# Nanobody binding at a helical site on a Pasteurella STAS-like protein

The site on this STAS-like domain-containing protein from Pasteurella posed a problem of mixed chemistry. Aromatic and aliphatic side chains lay among acidic and basic ones, so a binder had to cover nonpolar surface without stranding charges away from water. Plausible as they may be, the structures and binding effects described here were computed, not measured.

Target sequence: METVKILEILGDSPMARSQAKTIAKILPHQGNIQVDFKDVQIVGQGFADQLFRVFKNEHPNVNLIPINMSEDVEFMVRHVGGI

Starting nanobody: QVQLVESGGGLVQAGGSLRLSCAASGNIGSKYIMGWYRQTPGSQRELVATILSRGYPGAGNTNYVDSVKGRFTISGDNAKNTVYLQMSSLKPEDTAVYYCNLFLRPRGTREYYDYWGQGTQVTVSS

Predicted starting complex, target first:
């Protein structure tokens, strides 16, 4: 199982869709993938939508598993239908 | 009890403008997302625009579907718990029922709520 650490790649507050596209370029296009939000304070609506809705729709065999979410990150991911 | 009151829909010619309003009643706190979705018969409801309340880090952050970027602007008035959608350069394909949405988690809970307005018809004639 592959793990992507958001803080290390994008910092503590990724807001833009382009940052989610950066993550998507390095993800496998199938299988279970942990997305680690440790020490991430917030994500933007565009970021969350691109990663958890758009990318997942484009690659239906991917299962993104967000972990270590703050309350504010979890709120956003749930809003876009990611969990 | 939360209720959403929508206004501003109607009939307009292509190239025209409309402004939708949606006011949330009741105590919704300071942390929420409000926005607009639209739906045509036989299709799923689609996102149009959403805006993050000022109680969050990154307050005022917006999200738009690509087909409305540059033409529609969402804005909020947190003092009135109201969201506005300024719709410009309207096209016949913008014809739909527009629904106001409020997404929130009440303080001290792990429960998430979606509230929906009754919808307002927007019709764009060619």
């Amino acid at each position: 199982m592959e793990t992507v650490k958001i803080l290390e790649i994008l910092g503590d507050s990724p807001m833009a869709r382009s940052q989610a596209k950066t993550i998507a370029k390095i993800l496998p296009h199938q299988g279970n993938i942990q997305v680690d939000f440790k020490d991430v304070q917030i994500v933007g609506q565009g970021f969350a939508d691109q990663l958890f809705r758009v990318f997942k729709n484009e690659h239906p065999n991917v299962n993104l598993i967000p972990i270590n979410m703050s309350e504010d990150v979890e709120f956003m991911v749930r809003h876009v239908g990611g969990i | 009890q939360v209720q959403l009151v929508e206004s501003g829909g109607g009939l307009v010619q292509a190239g025209g403008s409309l402004r939708l309003s949606c006011a949330a009643s009741g105590n919704i706190g300071s942390k929420y997302i409000m926005g607009w979705y639209r739906q045509t018969p036989g299709s799923q409801r689609e996102l149009v625009a959403t805006i993050l309340s000022r109680g969050y880090p990154g307050a005022g952050n917006t999200n738009y579907v690509d087909s409305v970027k540059g033409r529609f602007t969402i804005s909020g008035d947190n003092a009135k718990n109201t969201v506005y959608l300024q719709m410009s350069s309207l096209k016949p394909e913008d014809t739909a029922v527009y629904y106001c949405n409020l997404f929130l988690r009440p303080r001290g809970t792990r429960e998430y709520y979606d509230y929906w307005g009754q919808g307002t018809q927007v019709t764009v004639s060619s």

Numbering runs sequentially along each chain rather than by an antibody scheme. Each step made substitutions in the parent, the best nanobody up to that point.

## 1. Positions 33 and 56

With isoleucine 33 to leucine in CDR1 and tyrosine 56 to tryptophan in CDR2, the complex was predicted to be about as stable as before. Leu33 still lay against target Phe75 and His79 but exchanged Met76 for Gln45. Trp56 kept the tyrosine's contacts with target Asp72 and Phe75 and added Ile42 and Met76, while binder Pro57 lost Ile42. Packing seemed to have been redistributed with little net benefit, and the parent was kept.

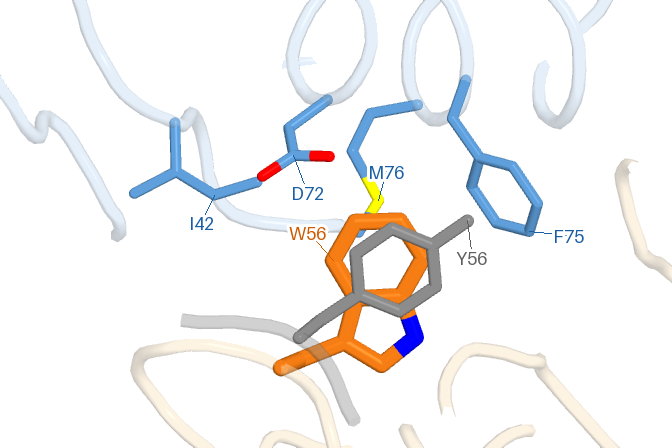
Tyrosine 56 to tryptophan beside target Ile42, Asp72, Phe75 and Met76, with the old side chain gray, the new one orange and target residues blue. Dashes in these pictures mark polar contacts in a single prediction; the text counts only contacts that most of the models share.

## 2. Positions 51 and 112

Next to the parent, the variant with isoleucine 51 to asparagine (CDR2) and tyrosine 112 to tryptophan (CDR3) was predicted to bind far worse. Ile51 had only grazed target Gln45, whereas Tyr112 had rested on target Phe75 and Arg78. The variant could not be placed reliably and was dropped. Asparagine may have unsettled the base of CDR2, or the larger ring may have fitted poorly.

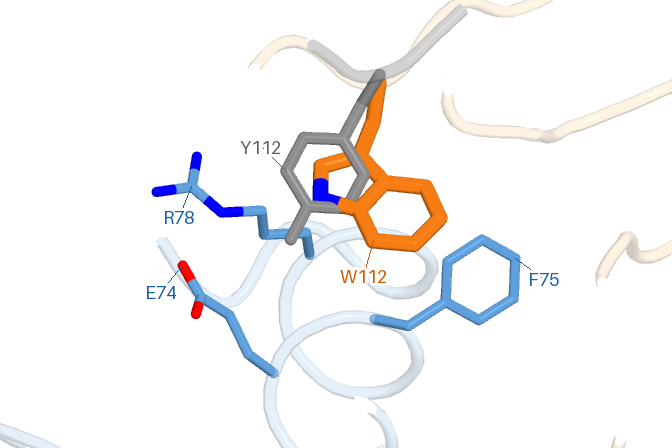
Tyrosine 112 to tryptophan, overlaid on the parent's pose, with target Glu74, Phe75 and Arg78.

## 3. Positions 103 and 110

Changing phenylalanine 103 to valine and arginine 110 to lysine, both in CDR3, brought a large predicted loss in complex formation. Phe103 had covered target Phe75, Arg78 and His79, while Arg110 merely brushed target Glu74. No dependable binding arrangement emerged. Lysine preserved the charge, so the missing ring was the likelier cause, though it was not tested alone. The parent stayed.

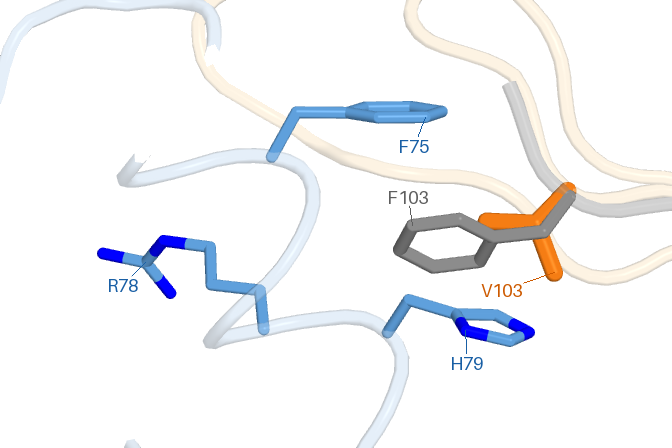
Phenylalanine 103 to valine, overlaid on the parent's pose, with target Phe75, Arg78 and His79.

## 4. Positions 33 and 52

With isoleucine 33 to serine and leucine 52 to glutamine (CDR2), the binder was expected to bind much less tightly. Ile33 had sat against target Phe75, Met76 and His79, and Leu52 against Met76. Polar replacements probably suited this greasy patch poorly. The variant's position on the target was uncertain, and it was discarded.

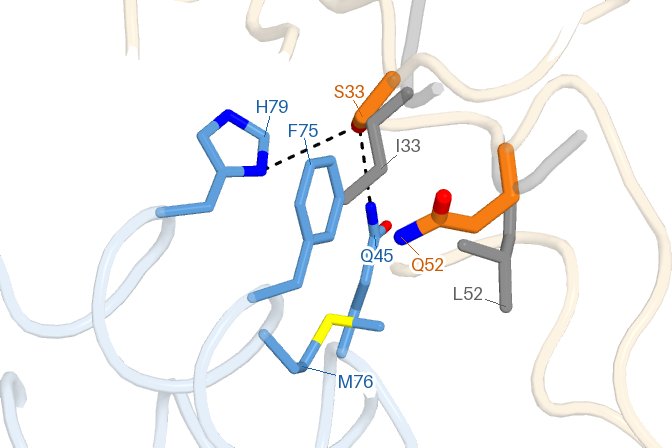
Isoleucine 33 to serine and leucine 52 to glutamine, with target Gln45, Phe75, Met76 and His79.

## 5. Positions 56 and 112

Tyrosine 56 to glutamate with tyrosine 112 to serine was predicted to destabilize the complex severely. Both rings had leaned on target Phe75, and Tyr56 also on target Asp72, which a glutamate could repel. No trustworthy pose was available to check this, and the parent was retained.

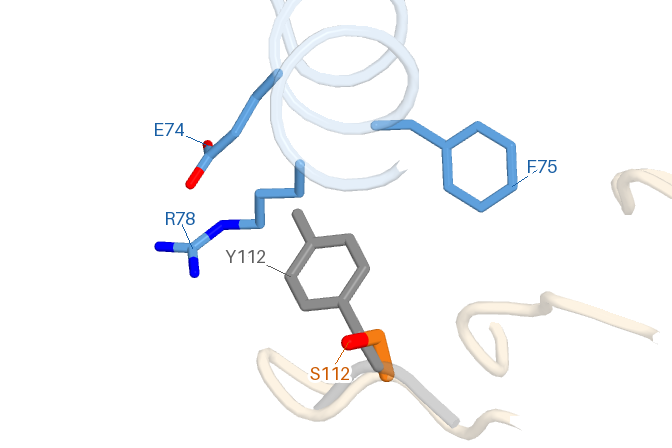
Tyrosine 112 to serine, overlaid on the parent's pose, with target Glu74, Phe75 and Arg78.

## 6. Positions 52 and 57

Compared with the parent, the CDR2 variant with leucine 52 to asparagine and proline 57 to alanine was predicted to bind worse. Leu52 had touched target Met76, and Pro57 target Ile42. Less nonpolar surface and a looser loop were both possible causes, but the variant had no well-defined placement. Neither substitution was kept.

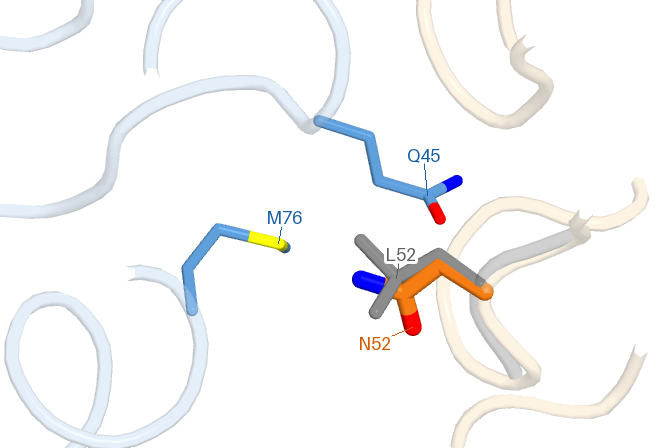
Leucine 52 to asparagine, overlaid on the parent's pose, with target Gln45 and Met76.

## 7. Positions 29 and 112

For glycine 29 to serine (CDR1) with tyrosine 112 to phenylalanine, the computed consequence was a large loss in binding. Gly29 had made no consistent contact, and phenylalanine preserved the ring that had met target Phe75 and Arg78. The contacts therefore did not explain the result, and the variant's pose was unresolved. The parent stood.

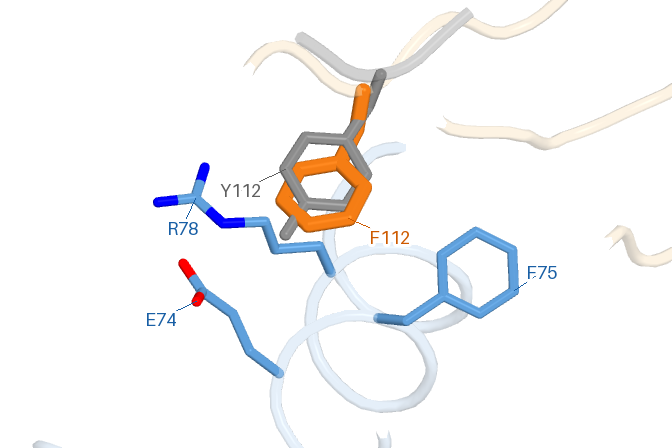
Tyrosine 112 to phenylalanine, with target Glu74, Phe75 and Arg78.

## 8. Positions 31 and 58

With lysine 31 to glycine (CDR1) and glycine 58 to asparagine (CDR2), binding was expected to be far weaker. Lys31 had formed a salt bridge with target Asp72, and Gly58 had skimmed target Met15. Glycine could not supply that ion pair, and asparagine perhaps offered little to a nonpolar neighbor. The variant found no convincing pose and was set aside.

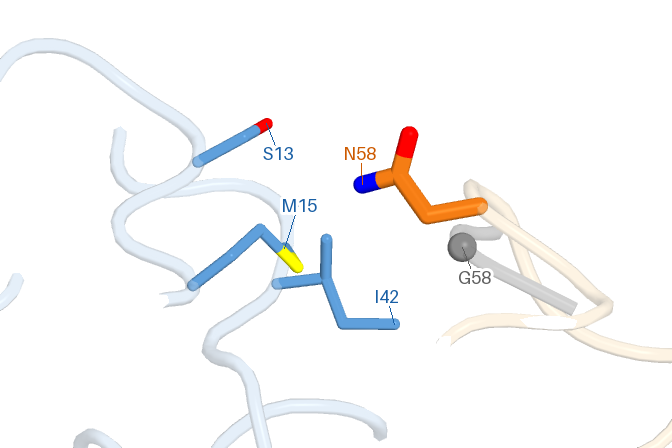
Glycine 58 to asparagine, with target Ser13, Met15 and Ile42.

## 9. Positions 56 and 58

Tyrosine 56 to phenylalanine with glycine 58 to tyrosine was predicted to stabilize the complex. Phe56 stayed on target Phe75 and traded the acidic Asp72 for Met76. Where glycine had hardly reached the target, Tyr58 lay across Ser13, Met15 and Ile42. Binder Lys31 gained packing against target Phe75, while binder Arg105 lost it.

Wider coverage of nonpolar target surface was a reasonable explanation, although neither substitution could be credited alone. Both were carried forward in the new parent.

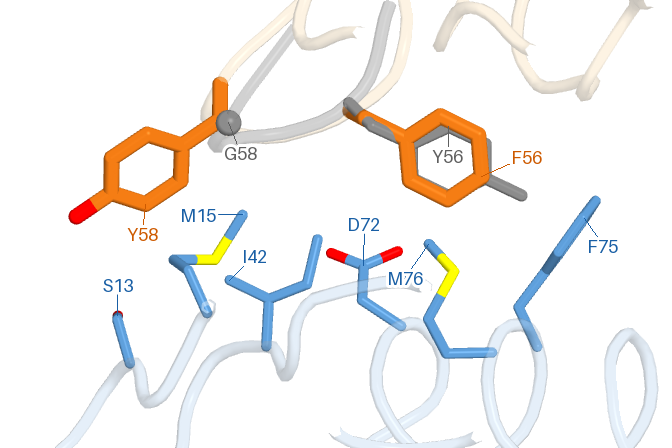
Tyrosine 56 to phenylalanine and glycine 58 to tyrosine, with target Ser13, Met15, Ile42, Asp72, Phe75 and Met76.

## 10. Positions 33 and 50

Next to the new parent, the variant with isoleucine 33 to lysine and threonine 50 to glutamine (CDR2) was predicted to bind far worse. Lysine put a charge where Ile33 had met target Phe75, Met76 and His79. Glutamine may have been too long to reproduce the hydrogen bond from Thr50 to target Gln45. No reliable pose resulted, and the pair was dropped.

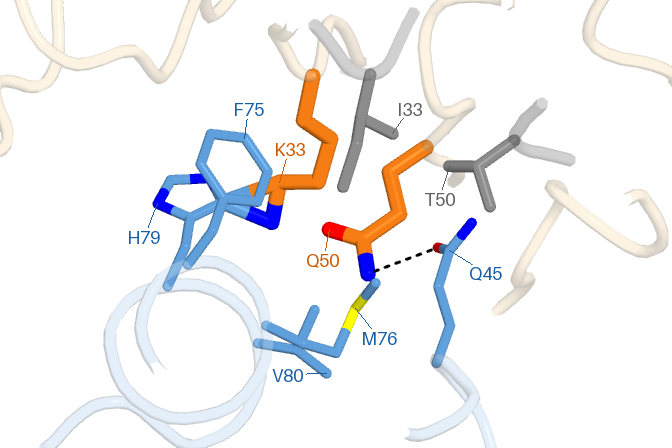
Isoleucine 33 to lysine and threonine 50 to glutamine, with target Gln45, Phe75, Met76, His79 and Val80.

## 11. Positions 56 and 103

Phenylalanine 56 to glycine with phenylalanine 103 to methionine gave a large predicted loss in complex formation. Both rings had bordered target Phe75. Glycine left no side chain, and flexible methionine was probably a poor substitute for a flat ring against target Arg78 and His79. The variant's placement was uncertain, and the parent remained.

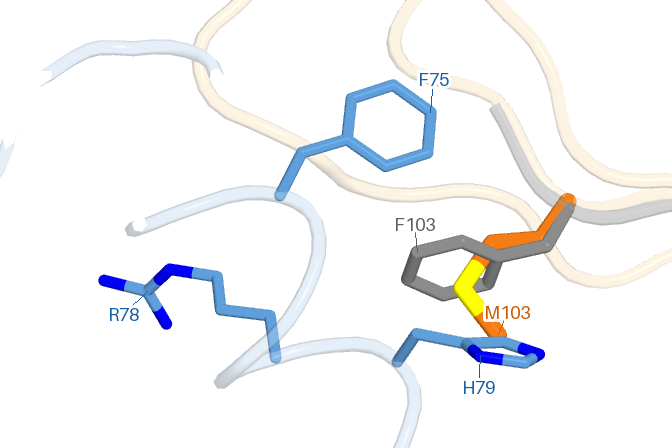
Phenylalanine 103 to methionine, overlaid on the parent's pose, with target Phe75, Arg78 and His79.

## 12. Positions 32 and 58

With tyrosine 32 to methionine (CDR1) and tyrosine 58 to lysine, the binder was expected to bind much less tightly. Position 32 only grazed target Phe75 in either form. Lys58 held on to target Ile42 but lost Ser13 and Met15. Binder Leu52 and Phe56 both left target Met76, and packing on target Gln45 passed from binder Asn63 to Thr50. Reduced nonpolar coverage probably contributed, and the variant was discarded.

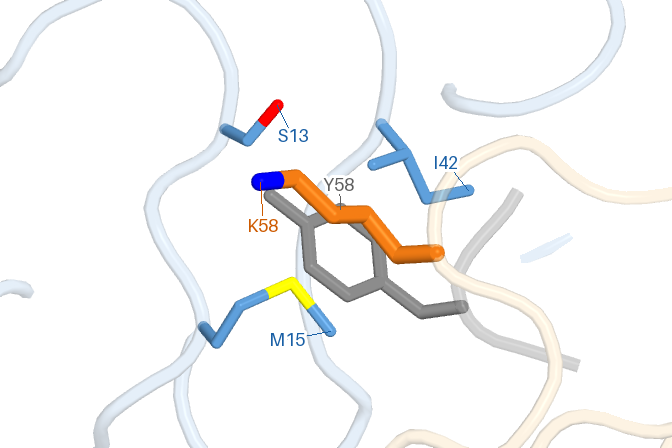
Tyrosine 58 to lysine, with target Ser13, Met15 and Ile42.

## 13. Positions 57 and 112

Proline 57 to alanine with tyrosine 112 to phenylalanine was predicted to destabilize the complex. Ala57 gave up target Ile42 and made a backbone hydrogen bond to Asp72. Phe112 kept target Phe75 and Arg78 and added Glu74, but binder Ile33 and Phe56 lost target Met76. The new contacts apparently did not make up for the lost packing, and the parent was kept.

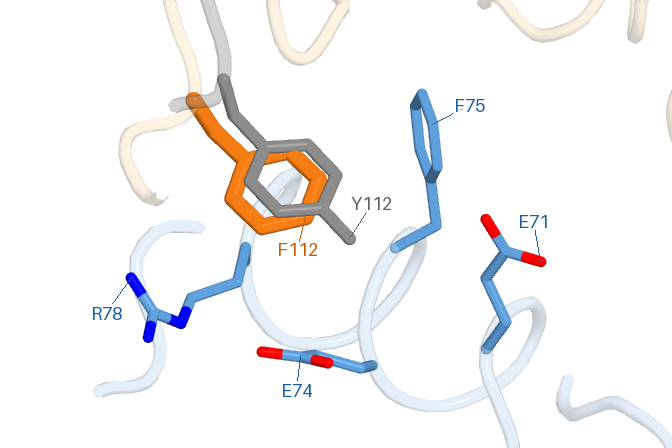
Tyrosine 112 to phenylalanine, with target Glu71, Glu74, Phe75 and Arg78.

## 14. Positions 31 and 58

Relative to the parent, the variant with lysine 31 to tyrosine and tyrosine 58 to threonine was predicted to bind worse. Tyr31 replaced the salt bridge with hydrogen bonds to target Asp72 and the Glu71 backbone, and lay against Glu71 and Phe75. The short Thr58 scarcely reached target Met15 and Ile42. Binder Arg105 regained target Phe75, but binder Leu52 and Phe56 lost target Met76. Either the missing charge or the thinner packing could have been responsible, and neither substitution was kept.

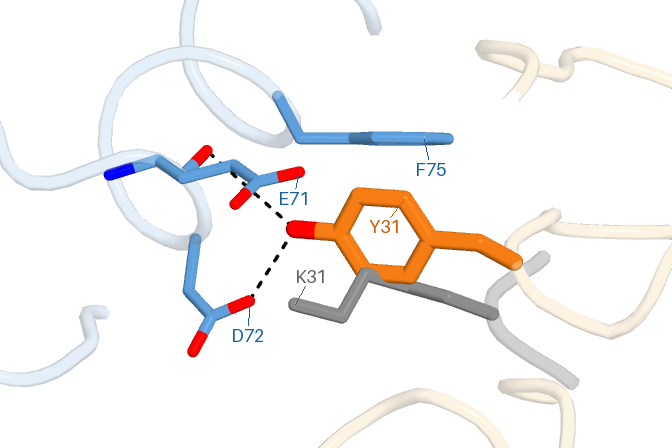
Lysine 31 to tyrosine, with target Glu71, Asp72 and Phe75.

## 15. Positions 52 and 103

For leucine 52 to phenylalanine with phenylalanine 103 to asparagine, the computed consequence was a large loss in binding. Leu52 had fitted against target Gln45 and Met76, where a ring may have been too bulky. Asparagine offered little of the surface that Phe103 had presented to target Phe75, Arg78 and His79. No credible pose was found, and the parent stayed.

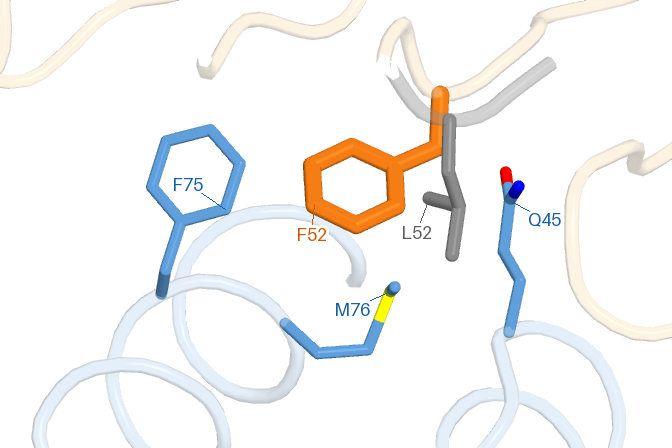
Leucine 52 to phenylalanine, with target Gln45, Phe75 and Met76.

## 16. Positions 57 and 103

With proline 57 to valine and phenylalanine 103 to isoleucine, binding was expected to be far weaker. Both replacements were hydrophobic, suggesting that shape mattered as well, whether that of the proline at target Ile42 or of the flat ring at target Phe75, Arg78 and His79. The variant could not be positioned with confidence and was dropped.

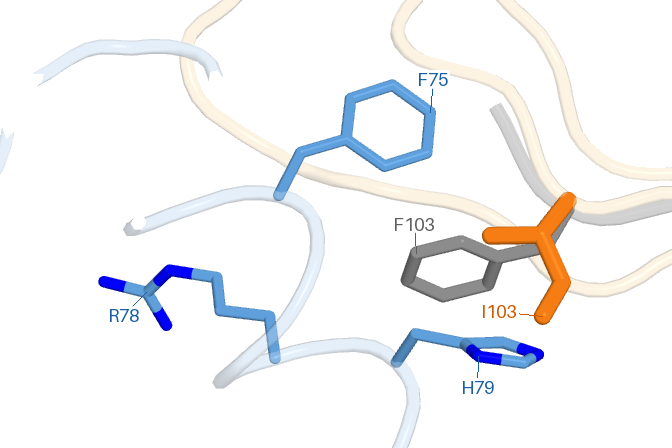
Phenylalanine 103 to isoleucine, overlaid on the parent's pose, with target Phe75, Arg78 and His79.

## 17. Positions 31 and 32

Lysine 31 to histidine with tyrosine 32 to isoleucine was predicted to destabilize the complex severely. Lys31 had paired with target Asp72 and leaned on Phe75, which Tyr32 only brushed. Histidine, shorter and mostly neutral, was unlikely to keep the salt bridge, and Tyr32 may have supported the loop. The pose was unresolved, and the parent was retained.

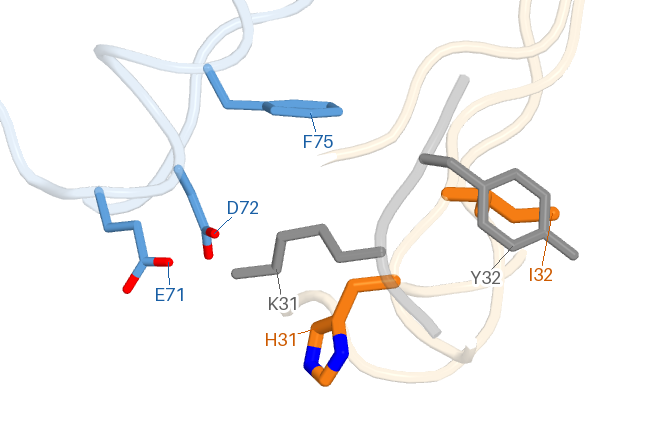
Lysine 31 to histidine and tyrosine 32 to isoleucine, with target Glu71, Asp72 and Phe75.

## 18. Positions 58 and 101

Next to the parent, the variant with tyrosine 58 to phenylalanine and asparagine 101 to leucine (CDR3) was predicted to bind better. The nanobody shifted on the target. Phe58 kept target Met15 and Ile42, left Ser13 and reached Gly44 and Met76, a largely nonpolar setting that plausibly suited a ring without a hydroxyl. Leu101 just touched target Arg78, whereas Asn101 had made no consistent contact.

Binder Ile33 moved from target Met76 to Arg78, to which framework Tyr37 gained a hydrogen bond. Binder Thr50 switched its hydrogen bond from target Gln45 to the His79 backbone, and Lys31 lost its packing on target Phe75. The benefit could not be divided between the two substitutions, and both were kept.

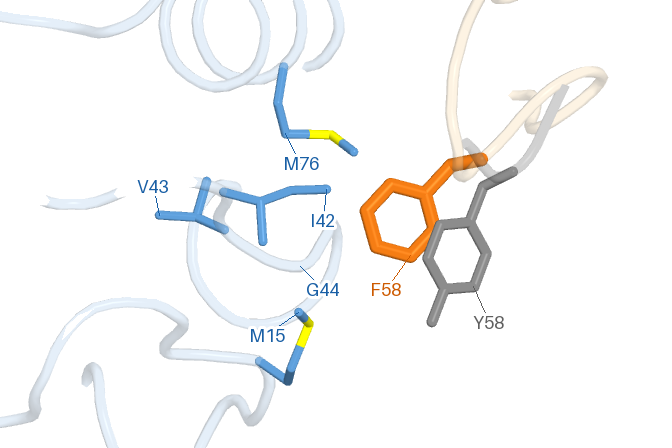
Tyrosine 58 to phenylalanine, with the parent overlaid on the new pose, beside target Met15, Ile42, Val43, Gly44 and Met76.

## The resulting design

The best design overall came from step 18. Relative to the start it carried tyrosine 56 to phenylalanine, glycine 58 to phenylalanine and asparagine 101 to leucine. It was predicted to bind far better than the starting nanobody, although confidence in its interface was only moderate.

Final nanobody: QVQLVESGGGLVQAGGSLRLSCAASGNIGSKYIMGWYRQTPGSQRELVATILSRGFPFAGNTNYVDSVKGRFTISGDNAKNTVYLQMSSLKPEDTAVYYCLLFLRPRGTREYYDYWGQGTQVTVSS

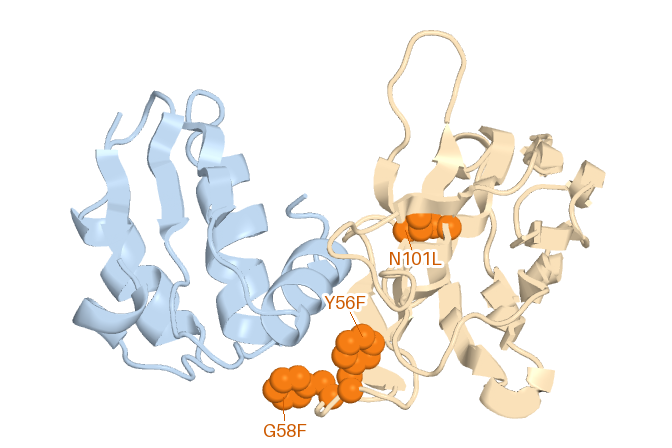
The whole final complex, with the target pale blue, the binder pale orange and the side chains that differ from the start as orange spheres.

## What the predictions favored

The predictions favored a nonpolar core around target Phe75, formed by binder Ile33, Phe56, Phe103 and Tyr112, with Leu52 nearby on target His79. Leucine at 33 and tryptophan at 56 were tolerated together. Both predicted improvements included an aromatic ring at 58, facing target Met15 and Ile42, with Pro57 beside it. The second also brought leucine at 101.

Around this core, the final model paired complementary charges: binder Lys31 with target Glu71 and Asp72, binder Arg105 with target Glu71, binder Asp114 with target Arg78, and framework Asp66 with target Arg53, although framework Lys69 lay near that same arginine. Binder Tyr37, Thr50, Asn61, Thr62 and Asn63 supplied hydrogen bonds around target Gln45, Arg78 and His79.

Substitutions always came in pairs, and most were tested before the pose shifted, so warnings about single positions remained inferences. The predictions argued against polar or charged side chains at 33, 52 and 58, a bulky ring at 52, and loss of the ring at 56 or 103. They also favored leaving Lys31, Tyr32, Pro57 and Tyr112 in place, since every variant that replaced one of them was predicted to bind worse.